The target is a NIPSNAP domain-containing protein from Paenibacillus.

Target sequence: MCIVFVEYRIDASYRLPYLEWSQRLRDDFPQVELYEGTDQPGLFVELWSGLSDEQYRFMRAVRTRKDEYAAEPGAWDGIDPERWASLGQWVPGGCAKIHIWQFQKVK

Starting binder sequence: SSPREIWRRIWNSPYYDPDAYKDNPDFSKMSKEELERLLEEAEVKLRALDAAIRAGDEARAREIRKGISGAEMRVFFGAAILEEQQ

Structure prediction before any mutation:
């Protein structure tokens, strides 16, 4: 079983557009759950389940690239890489401060 | 305290800053033995940090936190989440 974490801080001045964006994300992807720190407002974790290794690599490439995400097209069919373009603008320090890792149950 | 309680307390504390960890390890490339050792080391350190936080010992918490790598922090968080599914 494989779980992917995507963790970042959202600047308070962008909270409303971020929450709207995150709601659309959750509406479109049943694989994701979103958490906010109860004592750290603005700290968010996306918890993704059921992703393939190719989907994970695609997401890692797209979300951690500096200014663009012309990542490997076709790795996740029907997904527009530009979908994530706004997030880096809301994260202090940009895409370099979006932290992604995968963890799996040891067999 | 259980790993889930430790994770939640640390993740919500002022001693946790995801931006302080530049390394973003790919755990899928680690052997089972490497992961088990990393988790063992992480558990010792994260339990020590949790104890310092619960004691209100700010100087000790900061010192312990400096000795925790991003890999150790993240492997403990992953294991704590997966434990809920047992």
């Amino acid at each position: 079983m494989c779980i992917v974490f995507v963790e970042y801080r959202i600047d308070a001045s962008y909270r409303l557009p971020y929450l709207e964006w995150s709601q659309r994300l959750r509406d479109d992807f049943p694989q994701v759950e979103l958490y906010e720190g109860t004592d750290q407002p603005g700290l968010f974790v996306e918890l993704w389940s059921g992703l393939s290794d190719e989907q994970y690599r695609f997401m890692r490439a797209v979300r951690t690239r500096k200014d663009e995400y012309a990542a490997e097209p076709g790795a996740w069919d029907g997904i527009d890489p530009e979908r994530w373009a706004s997030l880096g603008q809301w994260v202090p320090g940009g895409c370099a401060k979006i932290h992604i890792w995968q963890f799996q149950k040891v067999k | 305290s259980s790993p889930r309680e430790i994770w939640r307390r640390i993740w919500n504390s002022p001693y946790y800053d995801p931006d302080a960890y530049k390394d973003n390890p790919d755990f899928s490339k680690m052997s089972k033995e490497e992961l088990e050792r990393l988790l063992e080391e992480a558990e010792v350190k994260l339990r020590a940090l949790d104890a310092a936080i619960r004691a209100g010992d700010e100087a000790r918490a900061r010192e312990i936190r400096k000795g925790i790598s991003g890999a150790e922090m993240r492997v403990f968080f992953g294991a704590a989440i997966l434990e809920e599914q047992q």

All structures and outcomes here are computed rather than measured, with each effect judged by comparing predicted interfaces.

## Mutant 1: positions 25 and 74

Problem: In the starting binder, loop residue P25 grazes target W101, and R74 in helix 4 rests against it. What follows from P to T at position 25 with R to V at position 74?

Solution: Predicted affinity falls, so the starting design remains the current lead. The mutant cannot be placed reliably on the target, leaving no contacts to show which mutation is responsible.

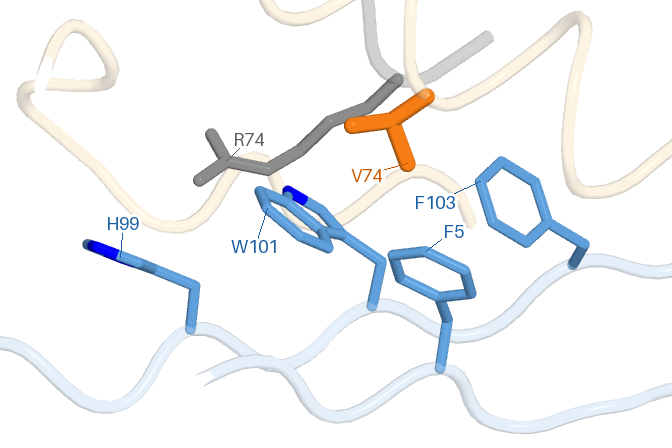
R to V at position 74, with the old side chain gray, the new one orange, and target F5, H99, W101 and F103 blue. Each close-up shows one of several predicted models, with close polar atoms joined by dashes; the discussion ignores those that don't recur across predictions.

## Mutant 2: positions 12 and 74

Problem: Binder N12 in helix 1 hydrogen-bonds to the target loop at T38 and D39, while binder R74 meets target W101. How does N to F at position 12 fare with R to M at position 74?

Solution: The pair is a predicted loss, with no dependable binding arrangement. Phenylalanine cannot reproduce asparagine's side-chain hydrogen bonds, a plausible cost, though either mutation could contribute.

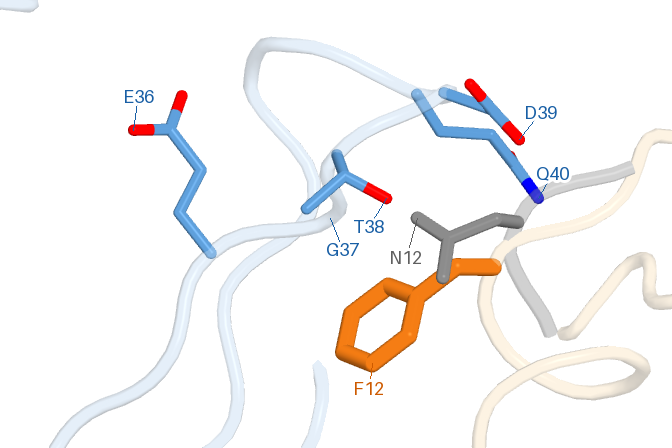
N to F at position 12, beside target T38, D39 and Q40.

## Mutant 3: position 32

Problem: Binder K32 in helix 2 lies against target V106. Does K to R at position 32 matter?

Solution: Predicted affinity is essentially unchanged, and the mutation is not kept. Arginine also touches target V106, so either long, positive side chain seems to serve.

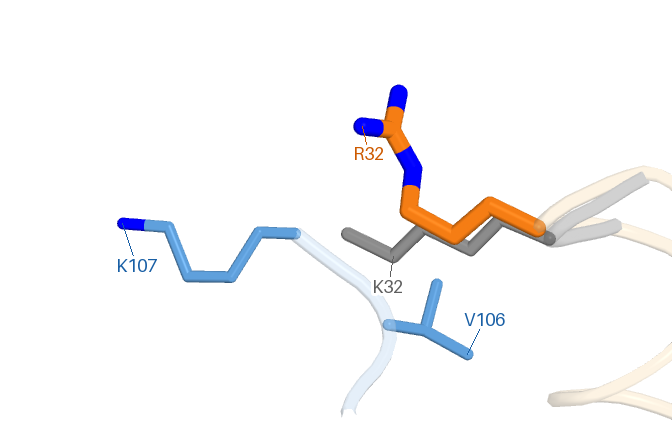
K to R at position 32, near target V106 and K107.

## Mutant 4: positions 18 and 35

Problem: Binder loop residue P18 contacts target E7 and L43, and its backbone hydrogen-bonds to target H99. Binder L35 in helix 2 brushes target V106. What of P to K at position 18 with L to F at position 35?

Solution: The modelled interface deteriorates, and the binder's placement is uncertain. Losing proline may loosen the loop, or phenylalanine may fit poorly; the two effects are not separated.

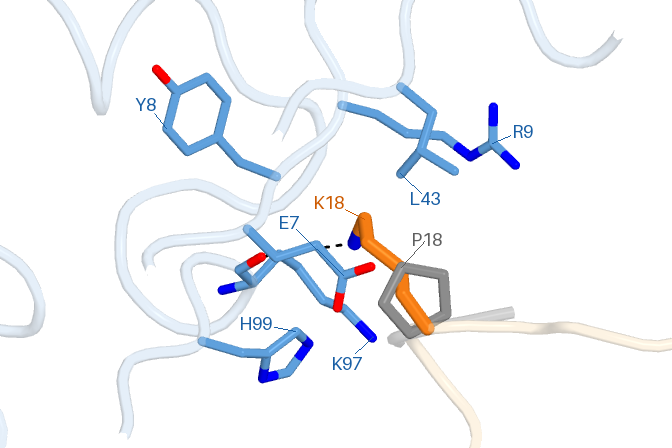
P to K at position 18, among target E7, R9, L43 and H99.

## Mutant 5: position 75

Problem: Binder V75 in helix 4 sits against the ring of target F103. What does V to A at position 75 do?

Solution: Predicted affinity rises sharply, and this mutant becomes the current lead. Alanine still touches target F103. Elsewhere, binder R4 and N12 gain hydrogen bonds to target Y35 and D39 respectively, and binder W11 reaches target F44, while binder F27 leaves target W101. Alanine is smaller and better suited to a helix than branched valine, which may let the whole binder settle more favorably.

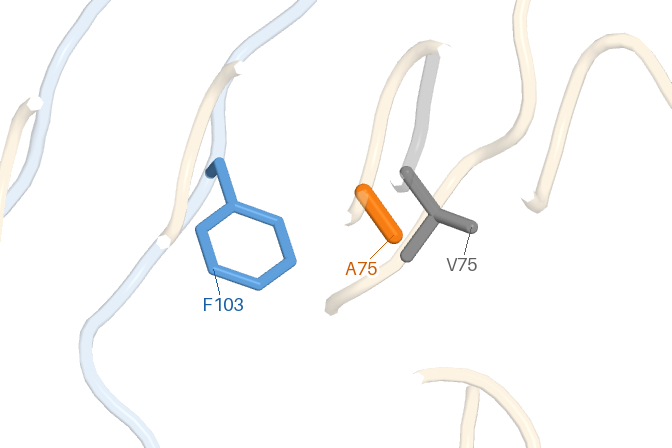
V to A at position 75, facing target F103.

## Mutant 6: position 74

Problem: In the current lead, R74 still leans on target W101. What happens with R to M at position 74 alone?

Solution: The predicted effect is negative. Methionine keeps the contact with target W101, but binder R4 and W11 both lose touch with target Y35. Arginine's positive charge may suit the electron-rich tryptophan ring better than a neutral chain does, although that does not explain the distant losses.

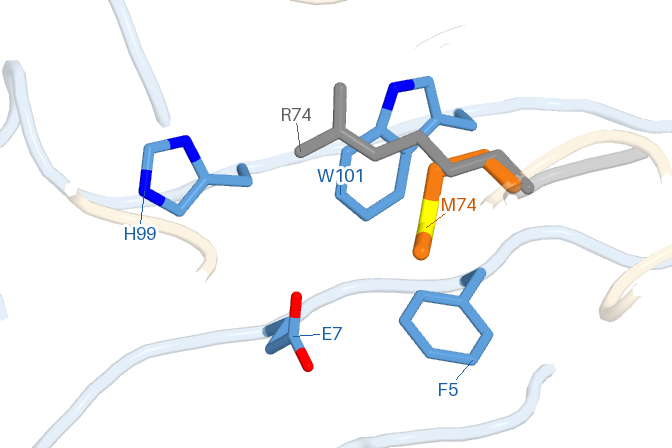
R to M at position 74, with target F5, E7, H99 and W101.

## Mutant 7: positions 27 and 75

Problem: Binder loop residue F27 and helical A75 both contact target F103. How does the design respond to F to L at position 27 plus A to K at position 75?

Solution: Together they are predicted to be harmful. Neither new residue holds a consistent target contact. Binder L35 also leaves target F103 and binder N24 loses its hydrogen bond to target I100, though binder Q85 reaches target I3. Poorer nonpolar cover for target F103 is a likely cause.

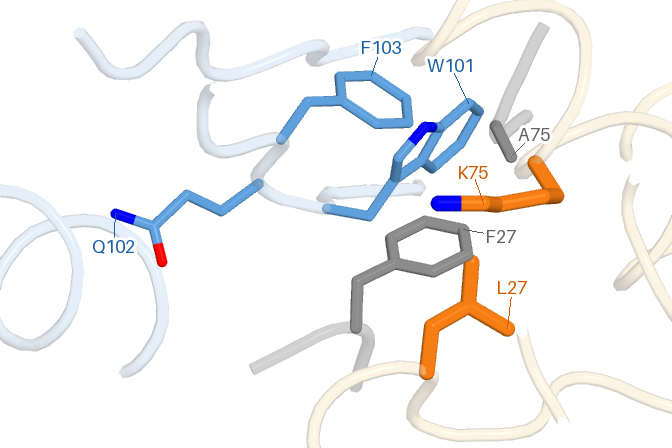
F to L at position 27 and A to K at position 75, near target W101, Q102 and F103.

## Mutant 8: position 16

Problem: Binder loop residue Y16 lies against target E7 and hydrogen-bonds to it, while its backbone bonds to target Q40. What comes of Y to R at position 16?

Solution: A large predicted loss follows, and the model finds no trustworthy placement. Arginine could in principle pair with glutamate, so the result suggests that tyrosine's ring and hydroxyl geometry matter more here than opposite charge.

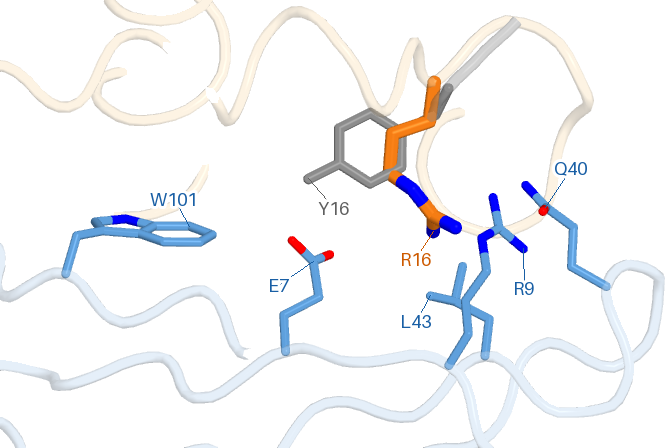
Y to R at position 16, overlaid on the earlier design's pose, with target E7, R9, Q40 and L43.

## Mutant 9: position 78

Problem: Binder G78 in helix 4 lies just within reach of target I3, F5 and F103. What is the effect of G to F at position 78?

Solution: Predicted affinity falls steeply, with no reliable arrangement of the complex. Although these neighbors are hydrophobic, the helix probably passes too close to the target's strands to admit a ring.

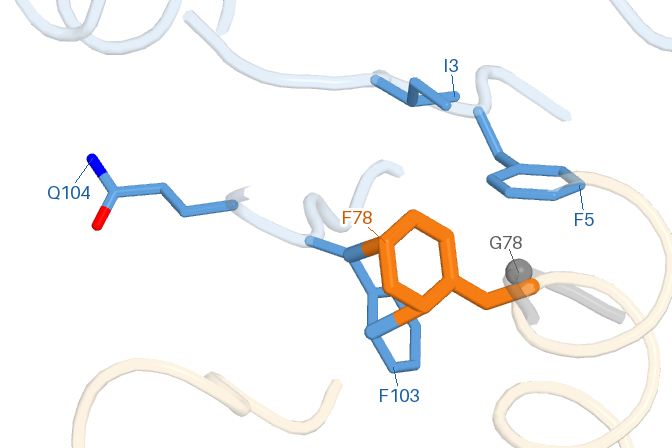
G to F at position 78, among target I3, F5 and F103.

## Mutant 10: positions 16 and 81

Problem: Binder Y16 bonds to target E7 and Q40, and binder I81 in helix 4 nestles against target I3, F5 and L47. What if Y to R at position 16 accompanies I to Y at position 81?

Solution: The modelled interface deteriorates badly, and its geometry is uncertain. The arginine mutation produces a large predicted loss alone, so this says little about tyrosine at position 81.

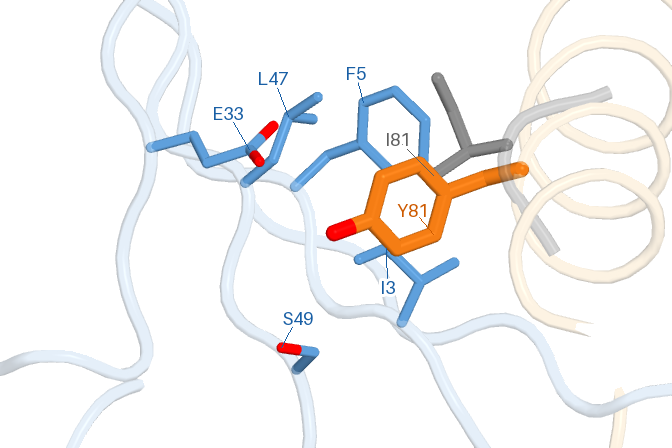
I to Y at position 81, overlaid on the earlier design's pose, with target I3, F5 and L47.

## Mutant 11: positions 18 and 79

Problem: Binder P18 touches target E7 and L43, and binder A79 in helix 4 meets target F103. Where do P to I at position 18 and A to L at position 79 take the design?

Solution: The predicted effect is strongly negative. Isoleucine adds contacts with target Y8 and H99, but leucine only skims target F103. Despite other new contacts, binder D17 loses its salt bridge to target R9, and binder Y16 its backbone bond to target Q40. Added contacts apparently cannot make up for disturbed polar ones, whichever mutation disturbs them.

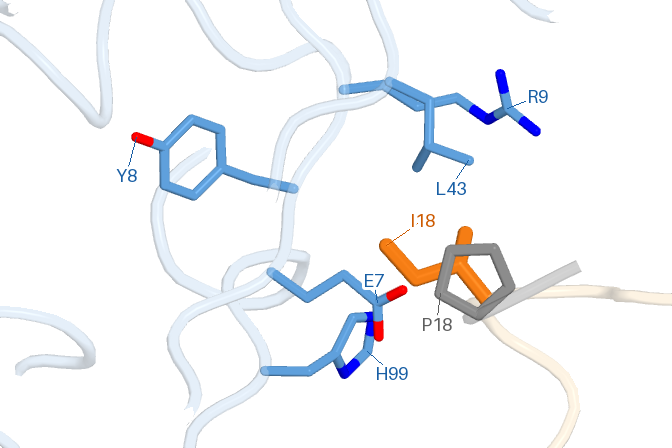
P to I at position 18, with target E7, Y8, R9, L43 and H99.

## Mutant 12: position 77

Problem: Binder F77 in helix 4 rests on target F5. How does F to W at position 77 turn out?

Solution: Predicted affinity falls. Tryptophan retains target F5 and reaches target V45 and W101, while binder L82 loses target C2. The larger ring may nudge the helix, but the contacts do not clearly explain the result.

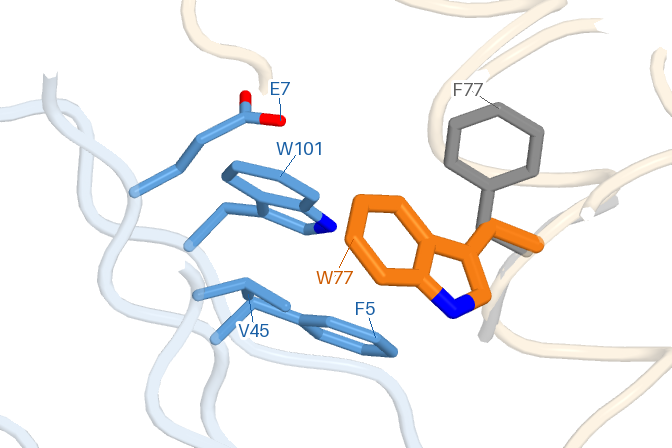
F to W at position 77, beside target F5, V45 and W101.

## Mutant 13: position 86

Problem: The binder's C-terminal Q86 touches and hydrogen-bonds to target K105. What does Q to N at position 86 change?

Solution: It is predicted to be harmless, but brings no gain and is not kept. The shorter asparagine only grazes target M1 and K105, suggesting that this terminal hydrogen bond contributes little.

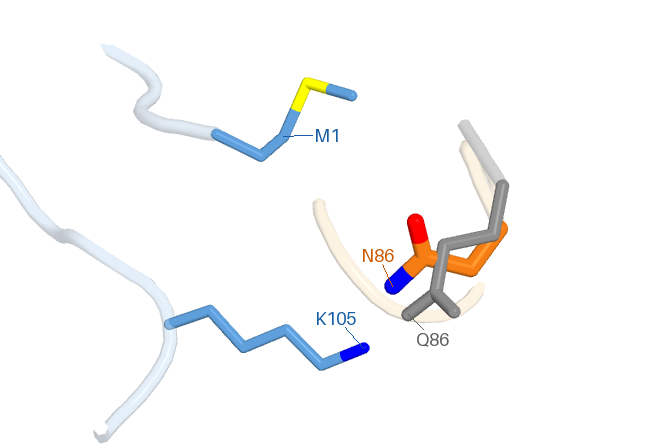
Q to N at position 86, near target M1 and K105.

## Mutant 14: position 17

Problem: Binder loop residue D17 forms a salt bridge with target R9. What results from D to L at position 17?

Solution: The mutation is predicted to be very harmful, leaving no credible docking. Leucine is roughly similar in shape but uncharged, which points to the salt bridge as an important anchor.

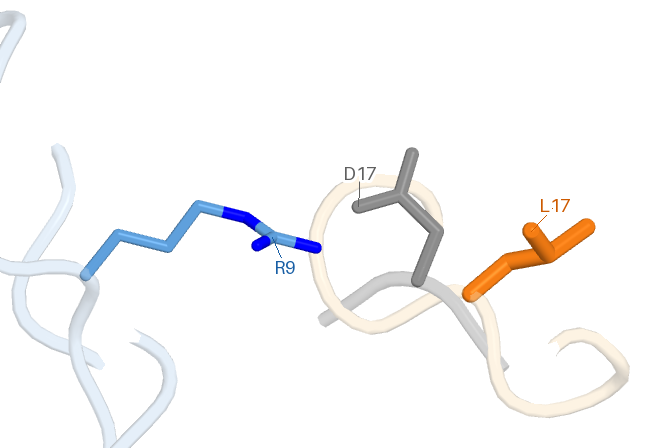
D to L at position 17, opposite target R9.

## Mutant 15: positions 8 and 74

Problem: Binder R8 in helix 1 brushes target Y35, and binder R74 lies on target W101. What about R to K at position 8 with R to P at position 74?

Solution: The predicted loss is large, and the binder's position is unresolved. Proline lacks the backbone hydrogen-bond donor a helix uses, making it the likelier cause, though it is not tested alone.

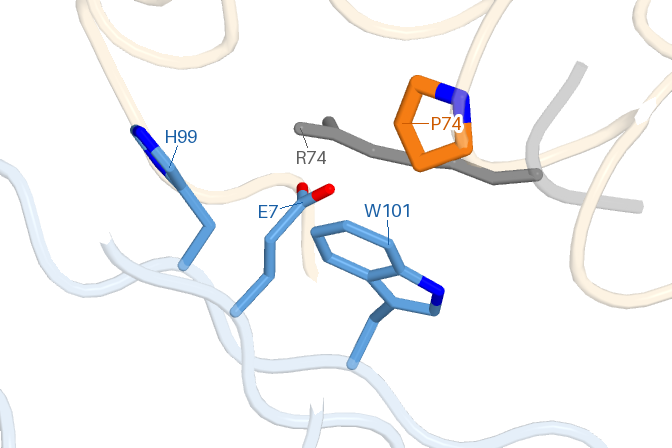
R to P at position 74, with target E7, H99 and W101.

## Mutant 16: positions 13 and 32

Problem: Binder loop residue S13 bonds through its backbone to target Q40. Binder K32 contacts target V106 and K107, hydrogen-bonding to the latter's backbone. What do S to D at position 13 and K to R at position 32 bring?

Solution: The modelled interface improves, and both mutations join A75 in the current lead. Aspartate keeps the backbone bond, while arginine only brushes its target neighbors. Binder W7 gains target L47, and binder Y16 gains target L43 and a backbone bond to target R9, though binder W11 and L35 shed some contacts. The arginine mutation is neutral in the starting design, so aspartate may be helping by settling the loop, but no mutant isolates it.

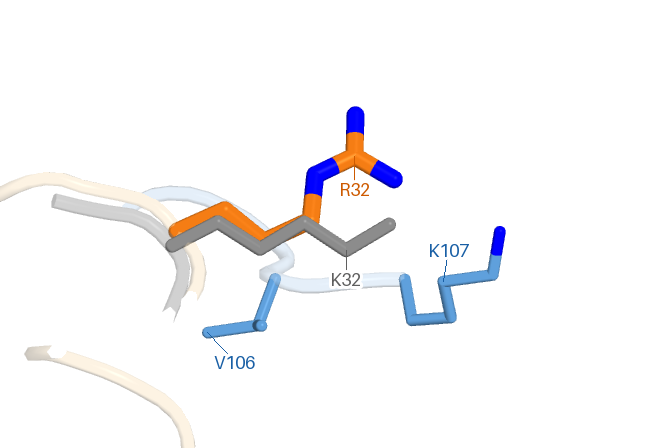
K to R at position 32, alongside target V106 and K107.

## Mutant 17: positions 21 and 82

Problem: Binder loop residue Y21 has no lasting target contact, whereas L82 in helix 4 fits among target M1 to I3 and F103 to K105. How do Y to F at position 21 and L to Y at position 82 fare?

Solution: Predicted affinity falls a long way. Binder F21 stays out of contact, and Y82 retains only target I3 and K105. Binder A75 also loses target F103, and binder W7 loses target L47. Tyrosine may be too bulky for leucine's niche, although an effect from position 21 cannot be excluded.

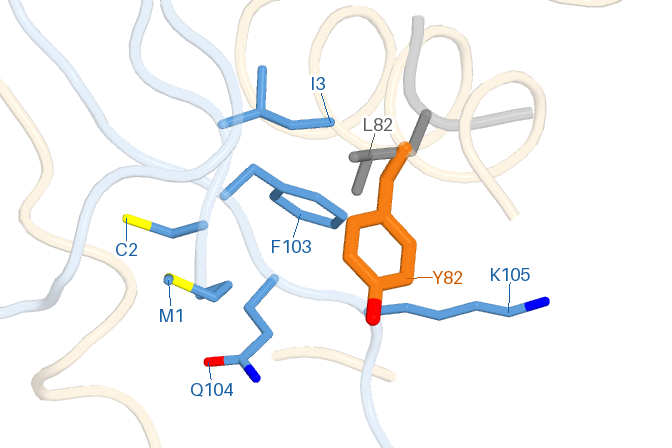
L to Y at position 82, among target M1, I3, F103 and K105.

## Mutant 18: positions 74 and 81

Problem: Binder R74 now touches target W101 and also bonds to it through the backbone, while binder I81 meets target I3, F5 and L47. What follows from R to L at position 74 with I to Y at position 81?

Solution: The modelled interface deteriorates greatly, and no placement is convincing. Lost charge beside target W101 and crowding near target I3 are both plausible, but cannot be told apart.

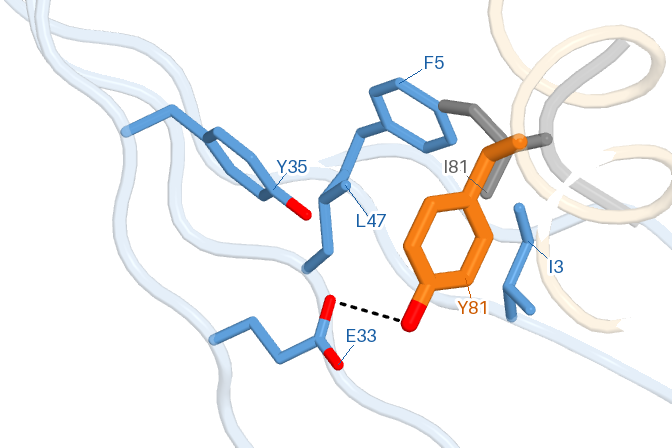
I to Y at position 81, facing target I3, F5, Y35 and L47.

## What the predictions favor

The best design carries S to D at position 13, K to R at position 32 and V to A at position 75, a large predicted gain over the start.

Final binder sequence: SSPREIWRRIWNDPYYDPDAYKDNPDFSKMSREELERLLEEAEVKLRALDAAIRAGDEARAREIRKGISGAEMRAFFGAAILEEQQ

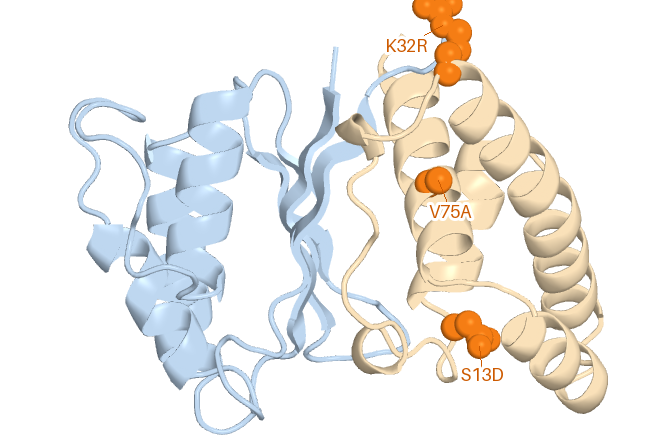
The whole final complex, with the target pale blue, the binder pale orange and the side chains that differ from the start as orange spheres.

Around target E7, R9 and L43, the predictions favor a binder loop with tyrosine at position 16, an acidic residue at 17 and probably proline at 18. Aspartate at 13 may help. Binder W7, W11 and N12 extend the modelled interface through aromatic packing and hydrogen bonds, though none is tested alone.

Across target I3, F5, W101 and F103, they favor a closely fitting binder helix: arginine at position 74, small alanine at 75, phenylalanine at 77 and glycine at 78. Paired mutations give weaker support for keeping binder A79, the aliphatic I81 and L82, and aromatic F27 in the loop. Binder positions 32 and 86 tolerate conservative swaps.

The predictions argue against removing the salt bridge to target R9, replacing the tyrosine beside target E7 with arginine, or enlarging the side chains on helix 4's contact face, even where a larger one touches more of the target.